The target is an anti-sigma factor antagonist from Actinomycetes.

Target sequence: MTGDQAPAAEQLLRVESRRAGPAMVVTVAGEVDMFTAPRVEAAVGRALADPAVDVIVVDLTQVEFLDQAGLSALVTAHRAAQRQDEPLRVVVDHNRPVVRPLEITGLERVLALYYDVAEALGEPRGSGG

Starting antibody Fv, numbered sequentially along each chain: VH: QVQLQESGPGLVKPSETLSLTCTVSGFSVSDYSWHWVRQAPGKGLEWLGVISLRGNTYYNTPFTSRLTISVDTSKNQFSLKLSSVTAADTAVYYCARIEDATLDHWGQGTLVTVSS VL: EIVLTQSPDFQSVTPKEKVTITCRASQSVGDGLHWYQQKPDQSPKLLIKHANTLESGIPSRFSGSGSGTDFTLTINSLEAEDAATYYCQQDLSGTTTFGQGTKLEIK

Here is the predicted structure of the unmutated complex.
Amino acid sequence: MTGDQAPAAEQLLRVESRRAGPAMVVTVAGEVDMFTAPRVEAAVGRALADPAVDVIVVDLTQVEFLDQAGLSALVTAHRAAQRQDEPLRVVVDHNRPVVRPLEITGLERVLALYYDVAEALGEPRGSGG
Amino acid sequence: QVQLQESGPGLVKPSETLSLTCTVSGFSVSDYSWHWVRQAPGKGLEWLGVISLRGNTYYNTPFTSRLTISVDTSKNQFSLKLSSVTAADTAVYYCARIEDATLDHWGQGTLVTVSS
Amino acid sequence: EIVLTQSPDFQSVTPKEKVTITCRASQSVGDGLHWYQQKPDQSPKLLIKHANTLESGIPSRFSGSGSGTDFTLTINSLEAEDAATYYCQQDLSGTTTFGQGTKLEIK
């Protein structure tokens, strides 16, 4: 085990999954970093493995901190979703610090960004413009 | 295939505004986010700022009051203006594309000298 | 904010030797550390992304390793053309920073 302060760092993140019809909404709250990012990846992985799930929405509106490890986890989750033709939809609050790192890194070009969950659920493929 | 080319005056007087343009070939400037990075002679790389594909700008803290980055989609260009320059702003200026959190394409760089 | 400290600042190296350059981040960046090569009078070129992924077109003698705060760029059999300055870079929560650079010269 390398870098195993994981139990304390895991207290900084909550990840909850809920079904919304054919969609799975993965809600992330708190800090996404090297110690906590694997839980986000795992939640997306479980949603991808569910054959009843057509759309995965990752709701980042309550994320307070997203470092480079968190960004990498998000990209990993996105690529996994693309391989299954279930594109990842990412919800951000433009008044939160999460938007800035996505724009600086250019990940907004790679990710399908939305500004509310209802929009992400209502327009599964045509709203990227 | 993607080519980035900086252009602008090589000499700027102190207190004036440094103005540079990056011309993009091979891609539409509106499809990516674009960075400016500079390098003073004999020194390392210093990040200046970025303009996102949505038009939002983010500047490195020392430059927030002096730096403006903008896009001209009709010319497929993005630009840098740095006001109130001093000799400390003498550097090679690079434009670069960000993709997947990395600066994967860079211009050739242009030297701007600040001198009377 | 996040400071990247490279070691060494300068190294005189012999062709075919194994060369190791380190980058230490003042706080964890996960695997979000990237390496660039800048040859004299040229613009930087991306070598390694996400700590250990080789950029397309880069020779396999280059490799990267590490996570968290300690990262290494390795050149397994140095060639004369590898004389350059190497920079590490990270993006954390909306700031981009570079290490101070490591200059390799052939001798």
């Amino acid at each position: 085990m390398t870098g195993d302060q994981a139990p304390a760092a895991e207290q900084l993140l909550r990840v909850e999954s809920r079904r919304a019809g054919p969609a799975m909404v993965v809600t992330v709250a708190g800090e996404v970093d090297m110690f906590t990012a694997p839980r986000v990846e795992a939640a997306v992985g479980r949603a991808l493995a569910d054959p009843a799930v057509d759309v995965i929405v990752v709701d980042l509106t309550q994320v307070e901190f997203l470092d480079q490890a968190g960004l990498s986890a998000l990209v990993t989750a996105h690529r996994a979703a693309q391989r299954q033709d279930e594109p990842l939809r990412v919800v951000v609050d433009h008044n939160r610090p999460v938007v800035r790192p996505l724009e600086i890194t250019g990940l907004e070009r790679v990710l399908a960004l939305y500004y509310d969950v209802a929009e992400a659920l209502g327009e599964p493929r045509g709203s990227g413009g | 295939q993607v080519q980035l080319q900086e252009s602008g005056p090589g000499l700027v007087k102190p207190s004036e505004t440094l103005s540079l343009t990056c011309t993009v070939s091979g891609f539409s400037v509106s499809d990516y986010s674009w960075h400016w990075v500079r390098q003073a002679p004999g020194k390392g790389l210093e990040w200046l700022g970025v303009i996102s594909l949505r038009g939002n700008t983010y500047y490195n803290t020392p430059f927030t009051s002096r730096l403006t980055i903008s896009v001209d989609t009709s010319k497929n260009q993005f630009s840098l203006k740095l006001s109130s320059v001093t000799a400390a702003d003498t550097a090679v200026y690079y434009c670069a594309r960000i993709e997947d959190a990395t600066l994967d394409h860079w211009g050739q760089g242009t030297l701007v000298t600040v001198s009377s | 904010e996040i400071v990247l400290t490279q070691s060494p600042d300068f190294q005189s190296v012999t062709p075919k030797e194994k060369v190791t350059i380190t980058c230490r981040a003042s706080q964890s960046v996960g695997d979000g550390l990237h390496w660039y090569q800048q040859k004299p009078d040229q613009s930087p070129k991306l070598l390694i992304k996400h700590a250990n992924t080789l950029e397309s077109g880069i020779p396999s003698r280059f490799s990267g390793s590490g996570s968290g705060t300690d990262f290494t760029l390795t050149i397994n059999s140095l060639e004369a053309e590898d004389a350059a300055t190497y920079y590490c870079q990270q993006d954390l929560s909306g700031t981009t920073t570079f290490g101070q650079g490591t200059k390799l010269e052939i001798k």

All structures and binding outcomes here come from computational prediction, not measurement.

The first candidate carries heavy D100K, in CDR-H3, where the aspartate forms a salt bridge with target R79. The variant is predicted to bind worse and is dropped. Its position on the target is uncertain, but a lysine would plausibly repel the arginine that the aspartate attracts.

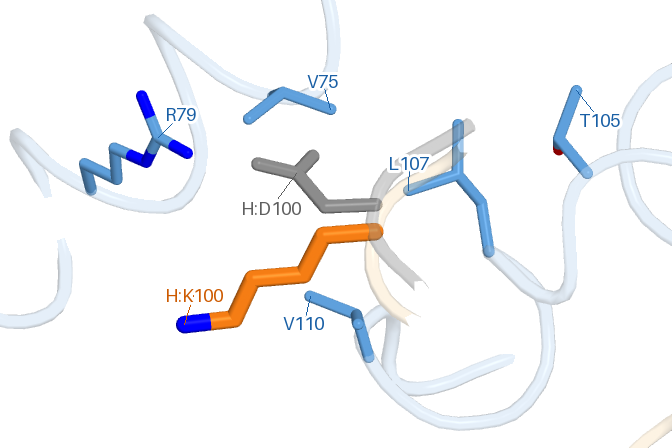
Heavy D100K near target R79 and V110, with the old side chain in gray, the new one in orange and target residues in blue. These views use one predicted model apiece and draw its polar contacts as dashes; the discussion ignores those that don't recur across predictions.

Next door, heavy E99D shortens a glutamate that makes a salt bridge with target R109. Against the baseline, the best design so far, predicted binding is about the same, and E99 stays. The aspartate only grazes target R109 and V110, which suggests that this bridge is dispensable, at least while a negative charge remains nearby.

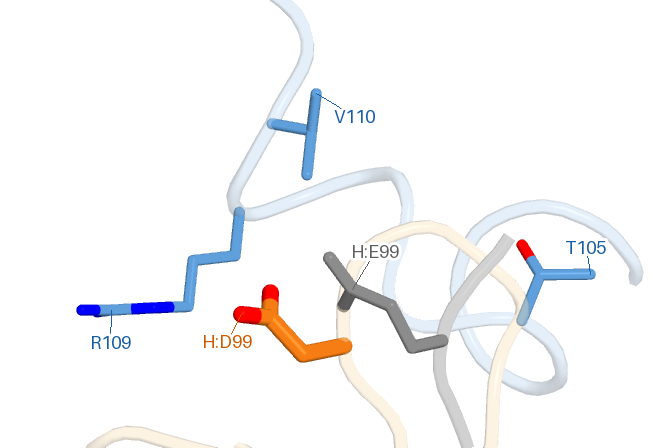
Heavy E99D beside target T105, R109 and V110.

Light T96V replaces a hydroxyl with a methyl group on a CDR-L3 residue that just brushes target I104. Swapped into the baseline, the change greatly boosts predicted binding and is carried forward. The valine's contact with I104 is still marginal, but elsewhere heavy R54 gains a hydrogen bond to target Y115, and light L92 settles against target Q68. Local contacts do not explain so large a gain; valine may help the loops seat differently.

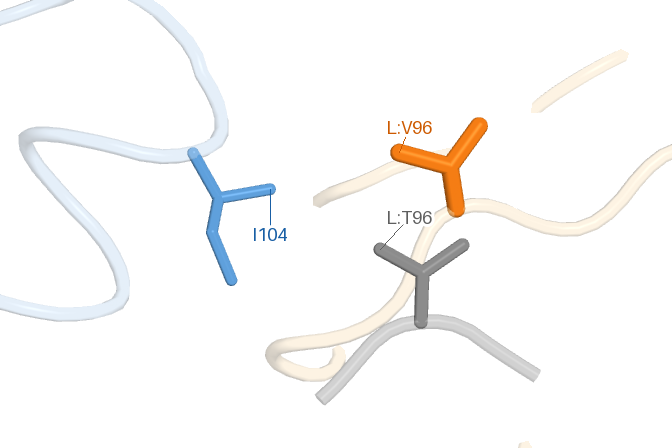
Light T96V next to target I104.

Heavy S52H puts a ring in place of a small CDR-H2 serine that lies against target E103 and hydrogen-bonds to it. The computed effect on binding is strongly unfavorable, so the serine stays. No reliable arrangement of the complex emerges, perhaps because histidine needs more room than this spot offers.

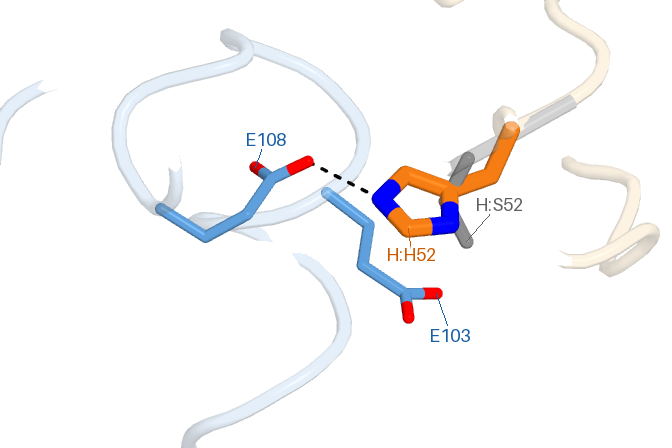
Heavy S52H with target E103 and E108.

The next candidate combines heavy R54N, N56R and A101L. In the baseline, heavy R54 touches and hydrogen-bonds to target Y115, and heavy N56 does likewise with target E103. Heavy A101 rests on target T105, their backbones joined by a hydrogen bond. This variant is predicted to bind better and becomes the baseline.

Heavy N54 now hydrogen-bonds to target E103, and heavy R56 forms a salt bridge with the same glutamate. Heavy L101 keeps the alanine's contacts and also reaches target V75 and L107. Covering that nonpolar patch is a plausible benefit, although no single change can take the credit.

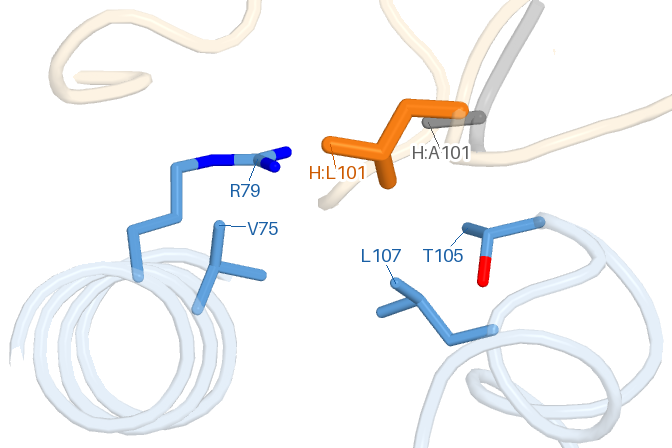
Heavy A101L among target V75, R79, T105 and L107.

Heavy S33Y enlarges a CDR-H1 serine that hydrogen-bonds to target E108. Compared with the baseline, it is expected to make a far poorer binder, and it is set aside. The tyrosine cannot be placed with confidence. Its ring probably crowds a site where serine's short reach is enough.

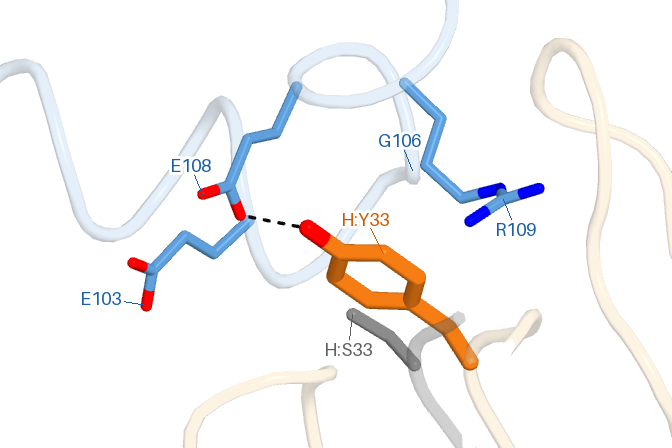
Heavy S33Y near target E103, G106, E108 and R109.

Heavy Y58W alters a CDR-H2 tyrosine that lies across target R100, E103 and I104 and hydrogen-bonds to E103. The change leaves modelled binding essentially unaltered and is not adopted. Tryptophan also donates a hydrogen bond to E103 and leans on target R96, R100 and I104, while heavy W47 gains contact with I104. Either aromatic side chain seems able to do the job.

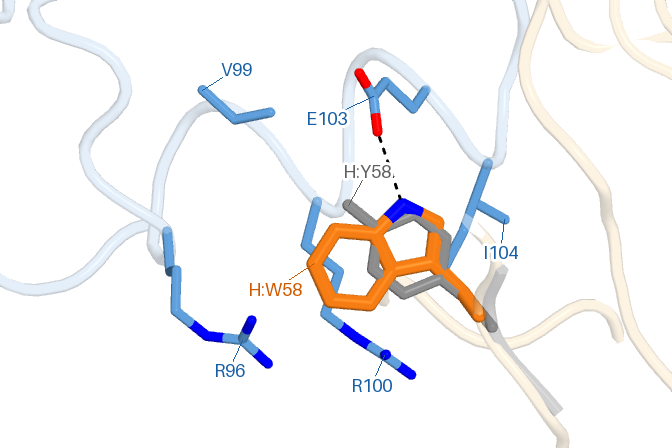
Heavy Y58W alongside target R96, R100, E103 and I104.

Heavy N54R and L101M come as a pair. The asparagine hydrogen-bonds to target E103, and the leucine covers target V75, T105 and L107. The predicted effect on binding is neutral, and the baseline stands.

Methionine keeps the leucine's contacts, including the backbone bond. Heavy R54 turns to target H94 and Y115, hydrogen-bonding to both, and heavy R56 bonds to the H94 backbone, but heavy S33 loses its bond to target E108. These gains and losses may cancel.

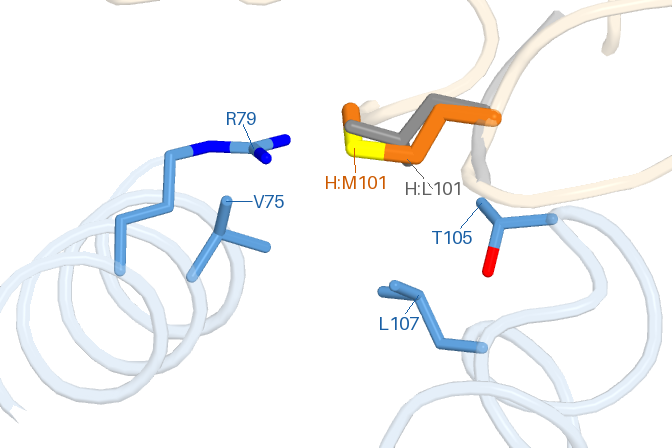
Heavy L101M with target V75, T105 and L107.

Another candidate joins heavy S33G, Y58M and L101Y. The serine bonds to target E108, the tyrosine spans target R100, E103 and I104, and the leucine sits on target V75, T105 and L107. The variant is dropped, with far worse predicted binding. The model yields no trustworthy contacts to inspect. A lost hydroxyl at heavy 33, a lost ring at 58 or excess bulk at 101 could each contribute.

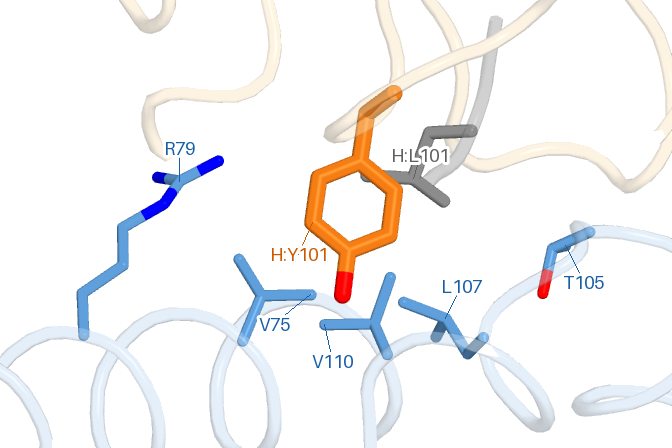
Heavy L101Y amid target V75, R79, T105 and L107.

Heavy D31K reverses a CDR-H1 charge at the fringe of target R109, while heavy Y58V removes the ring from target R100, E103 and I104. Against the baseline, the pair is predicted to give a much weaker binder and is discarded. How it would sit on the target is unclear. Valine lacks tyrosine's reach and hydroxyl, and lysine may be unwelcome near R109, but their effects cannot be separated.

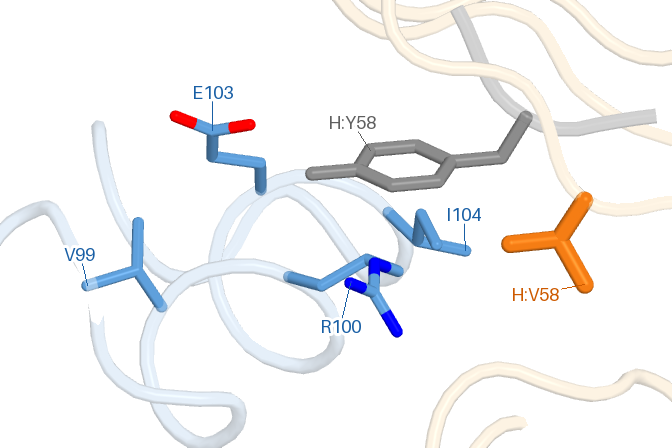
Heavy Y58V facing target R100, E103 and I104.

Heavy Y32E, heavy D100W and light S28L are tried together. Heavy Y32 rests against target R109 and hydrogen-bonds to it, heavy D100 pairs with target R79 and touches V110, and light S28 skims target Q68. Introduced into the baseline, the changes severely impair computed binding and are not kept. No dependable complex is predicted. Losing the R79 salt bridge is one suspect, in line with heavy D100K, though the other changes may matter too.

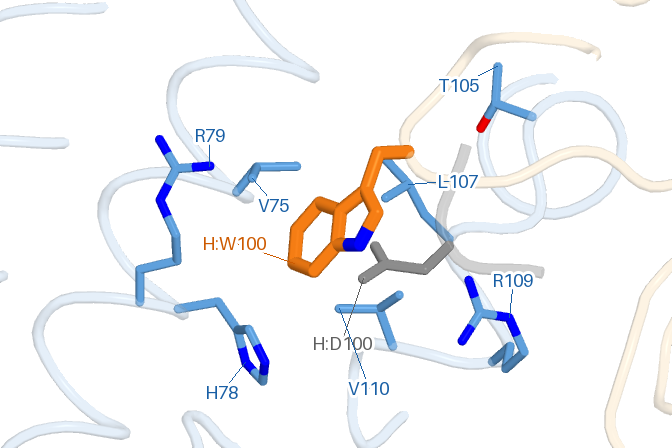
Heavy D100W near target H78, R79, R109 and V110.

Heavy R56N and L101M replace, respectively, the arginine bridged to target E103 and the leucine on target V75, T105 and L107. The prediction for binding is favorable, and this candidate becomes the baseline.

Heavy N56 touches and hydrogen-bonds to target E103, so a salt bridge there appears unnecessary. Heavy M101 has the same partners as leucine, and its flexible chain may fit them more comfortably. However, L101M brings no net gain when paired with heavy N54R, and it is never tested alone, so the improvement belongs to the pair.

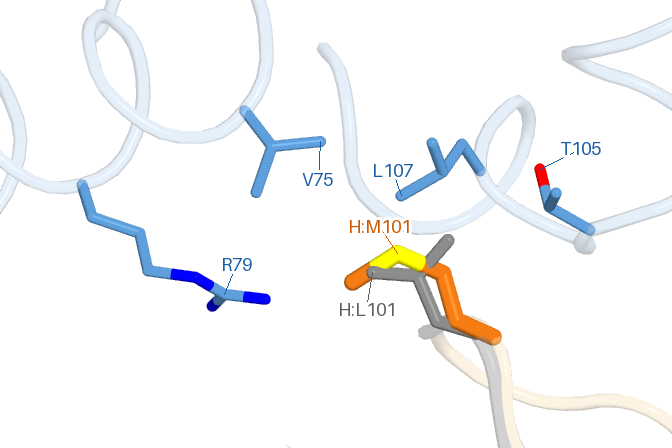
Heavy L101M set against target V75, R79, T105 and L107.

The following candidate carries heavy S33N, H35M and E99K. The serine bonds to target E108, the histidine touches target I104 and bonds to its backbone, and the glutamate pairs with target R109. The variant is expected to bind worse and is dropped.

Heavy N33 keeps the E108 bond and adds one to the target E103 backbone, but heavy M35 makes no lasting contact and heavy K99 hardly reaches target T105. Heavy Y32 loses its bond to target R109, heavy I98 leaves target G106, and target R79 trades heavy D100 for light D31. A positive charge near R109, the missing histidine, or both may unsettle the loops.

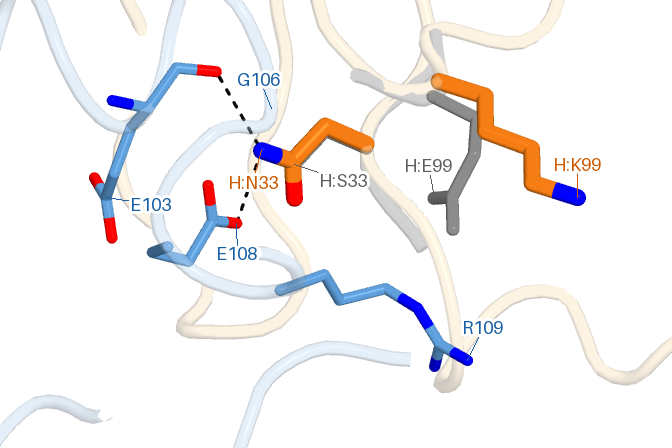
Heavy S33N and E99K with target E103, G106, E108 and R109.

Heavy Y58N, heavy E99A and light L92H affect separate loops. The tyrosine covers target R100, E103 and I104, the glutamate bridges to target R109, and the leucine nestles against target Q68, L71 and S72. Relative to the baseline, the predicted result is a far poorer binder, which is rejected. Its contacts are too uncertain to read, but giving up aromatic and aliphatic packing along with a charge pair is a likely cause.

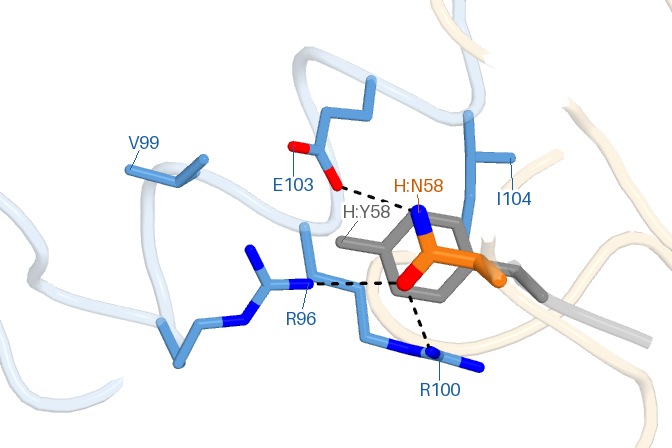
Heavy Y58N beside target R100, E103 and I104.

The best design overall is the baseline established by heavy R56N and L101M. Because heavy 56 returns to its starting asparagine, the net changes are heavy R54N, heavy A101M and light T96V. It is predicted to bind far better than the start, with a confidently modelled interface.

Final sequence: VH: QVQLQESGPGLVKPSETLSLTCTVSGFSVSDYSWHWVRQAPGKGLEWLGVISLNGNTYYNTPFTSRLTISVDTSKNQFSLKLSSVTAADTAVYYCARIEDMTLDHWGQGTLVTVSS VL: EIVLTQSPDFQSVTPKEKVTITCRASQSVGDGLHWYQQKPDQSPKLLIKHANTLESGIPSRFSGSGSGTDFTLTINSLEAEDAATYYCQQDLSGTVTFGQGTKLEIK

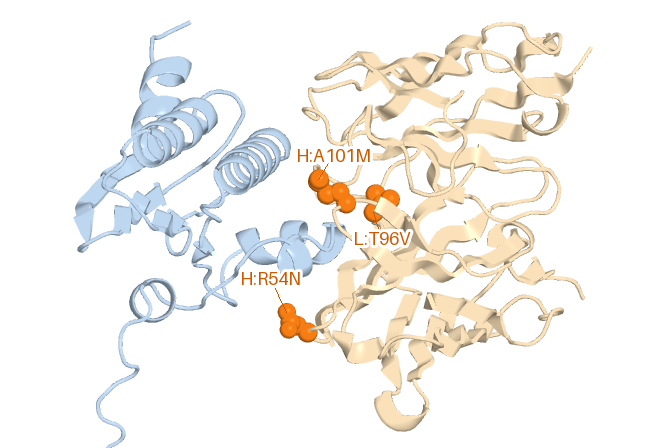
The whole final complex, with the target in pale blue, the binder in pale orange and the side chains that differ from the start as orange spheres.

For this target, the predictions favor a binder that grips the largely helical stretch from R100 to V110. Target E103 and E108 are well served by compact, neutral hydrogen-bond donors: heavy S33, S52, N54 and N56. Heavy 58 suits an aromatic donor, tyrosine or tryptophan, lying over target R100 and I104, while heavy H35 and V50 also hold I104. Target R79 and R109 are met by acidic residues at heavy 100 and 99, respectively, with heavy Y32 supporting R109. Either acid serves at 99.

The favored designs also cover target V75, T105 and L107 with methionine or leucine at heavy 101, keep light L92 against target Q68, L71 and S72, and carry valine at light 96 despite its slight contact. The predictions argue against bulky rings at heavy 33 or 52 and lysine at heavy 100. Less directly, since the evidence comes from combined changes, they also discourage removing the ring at heavy 58 or the negative charge at heavy 99.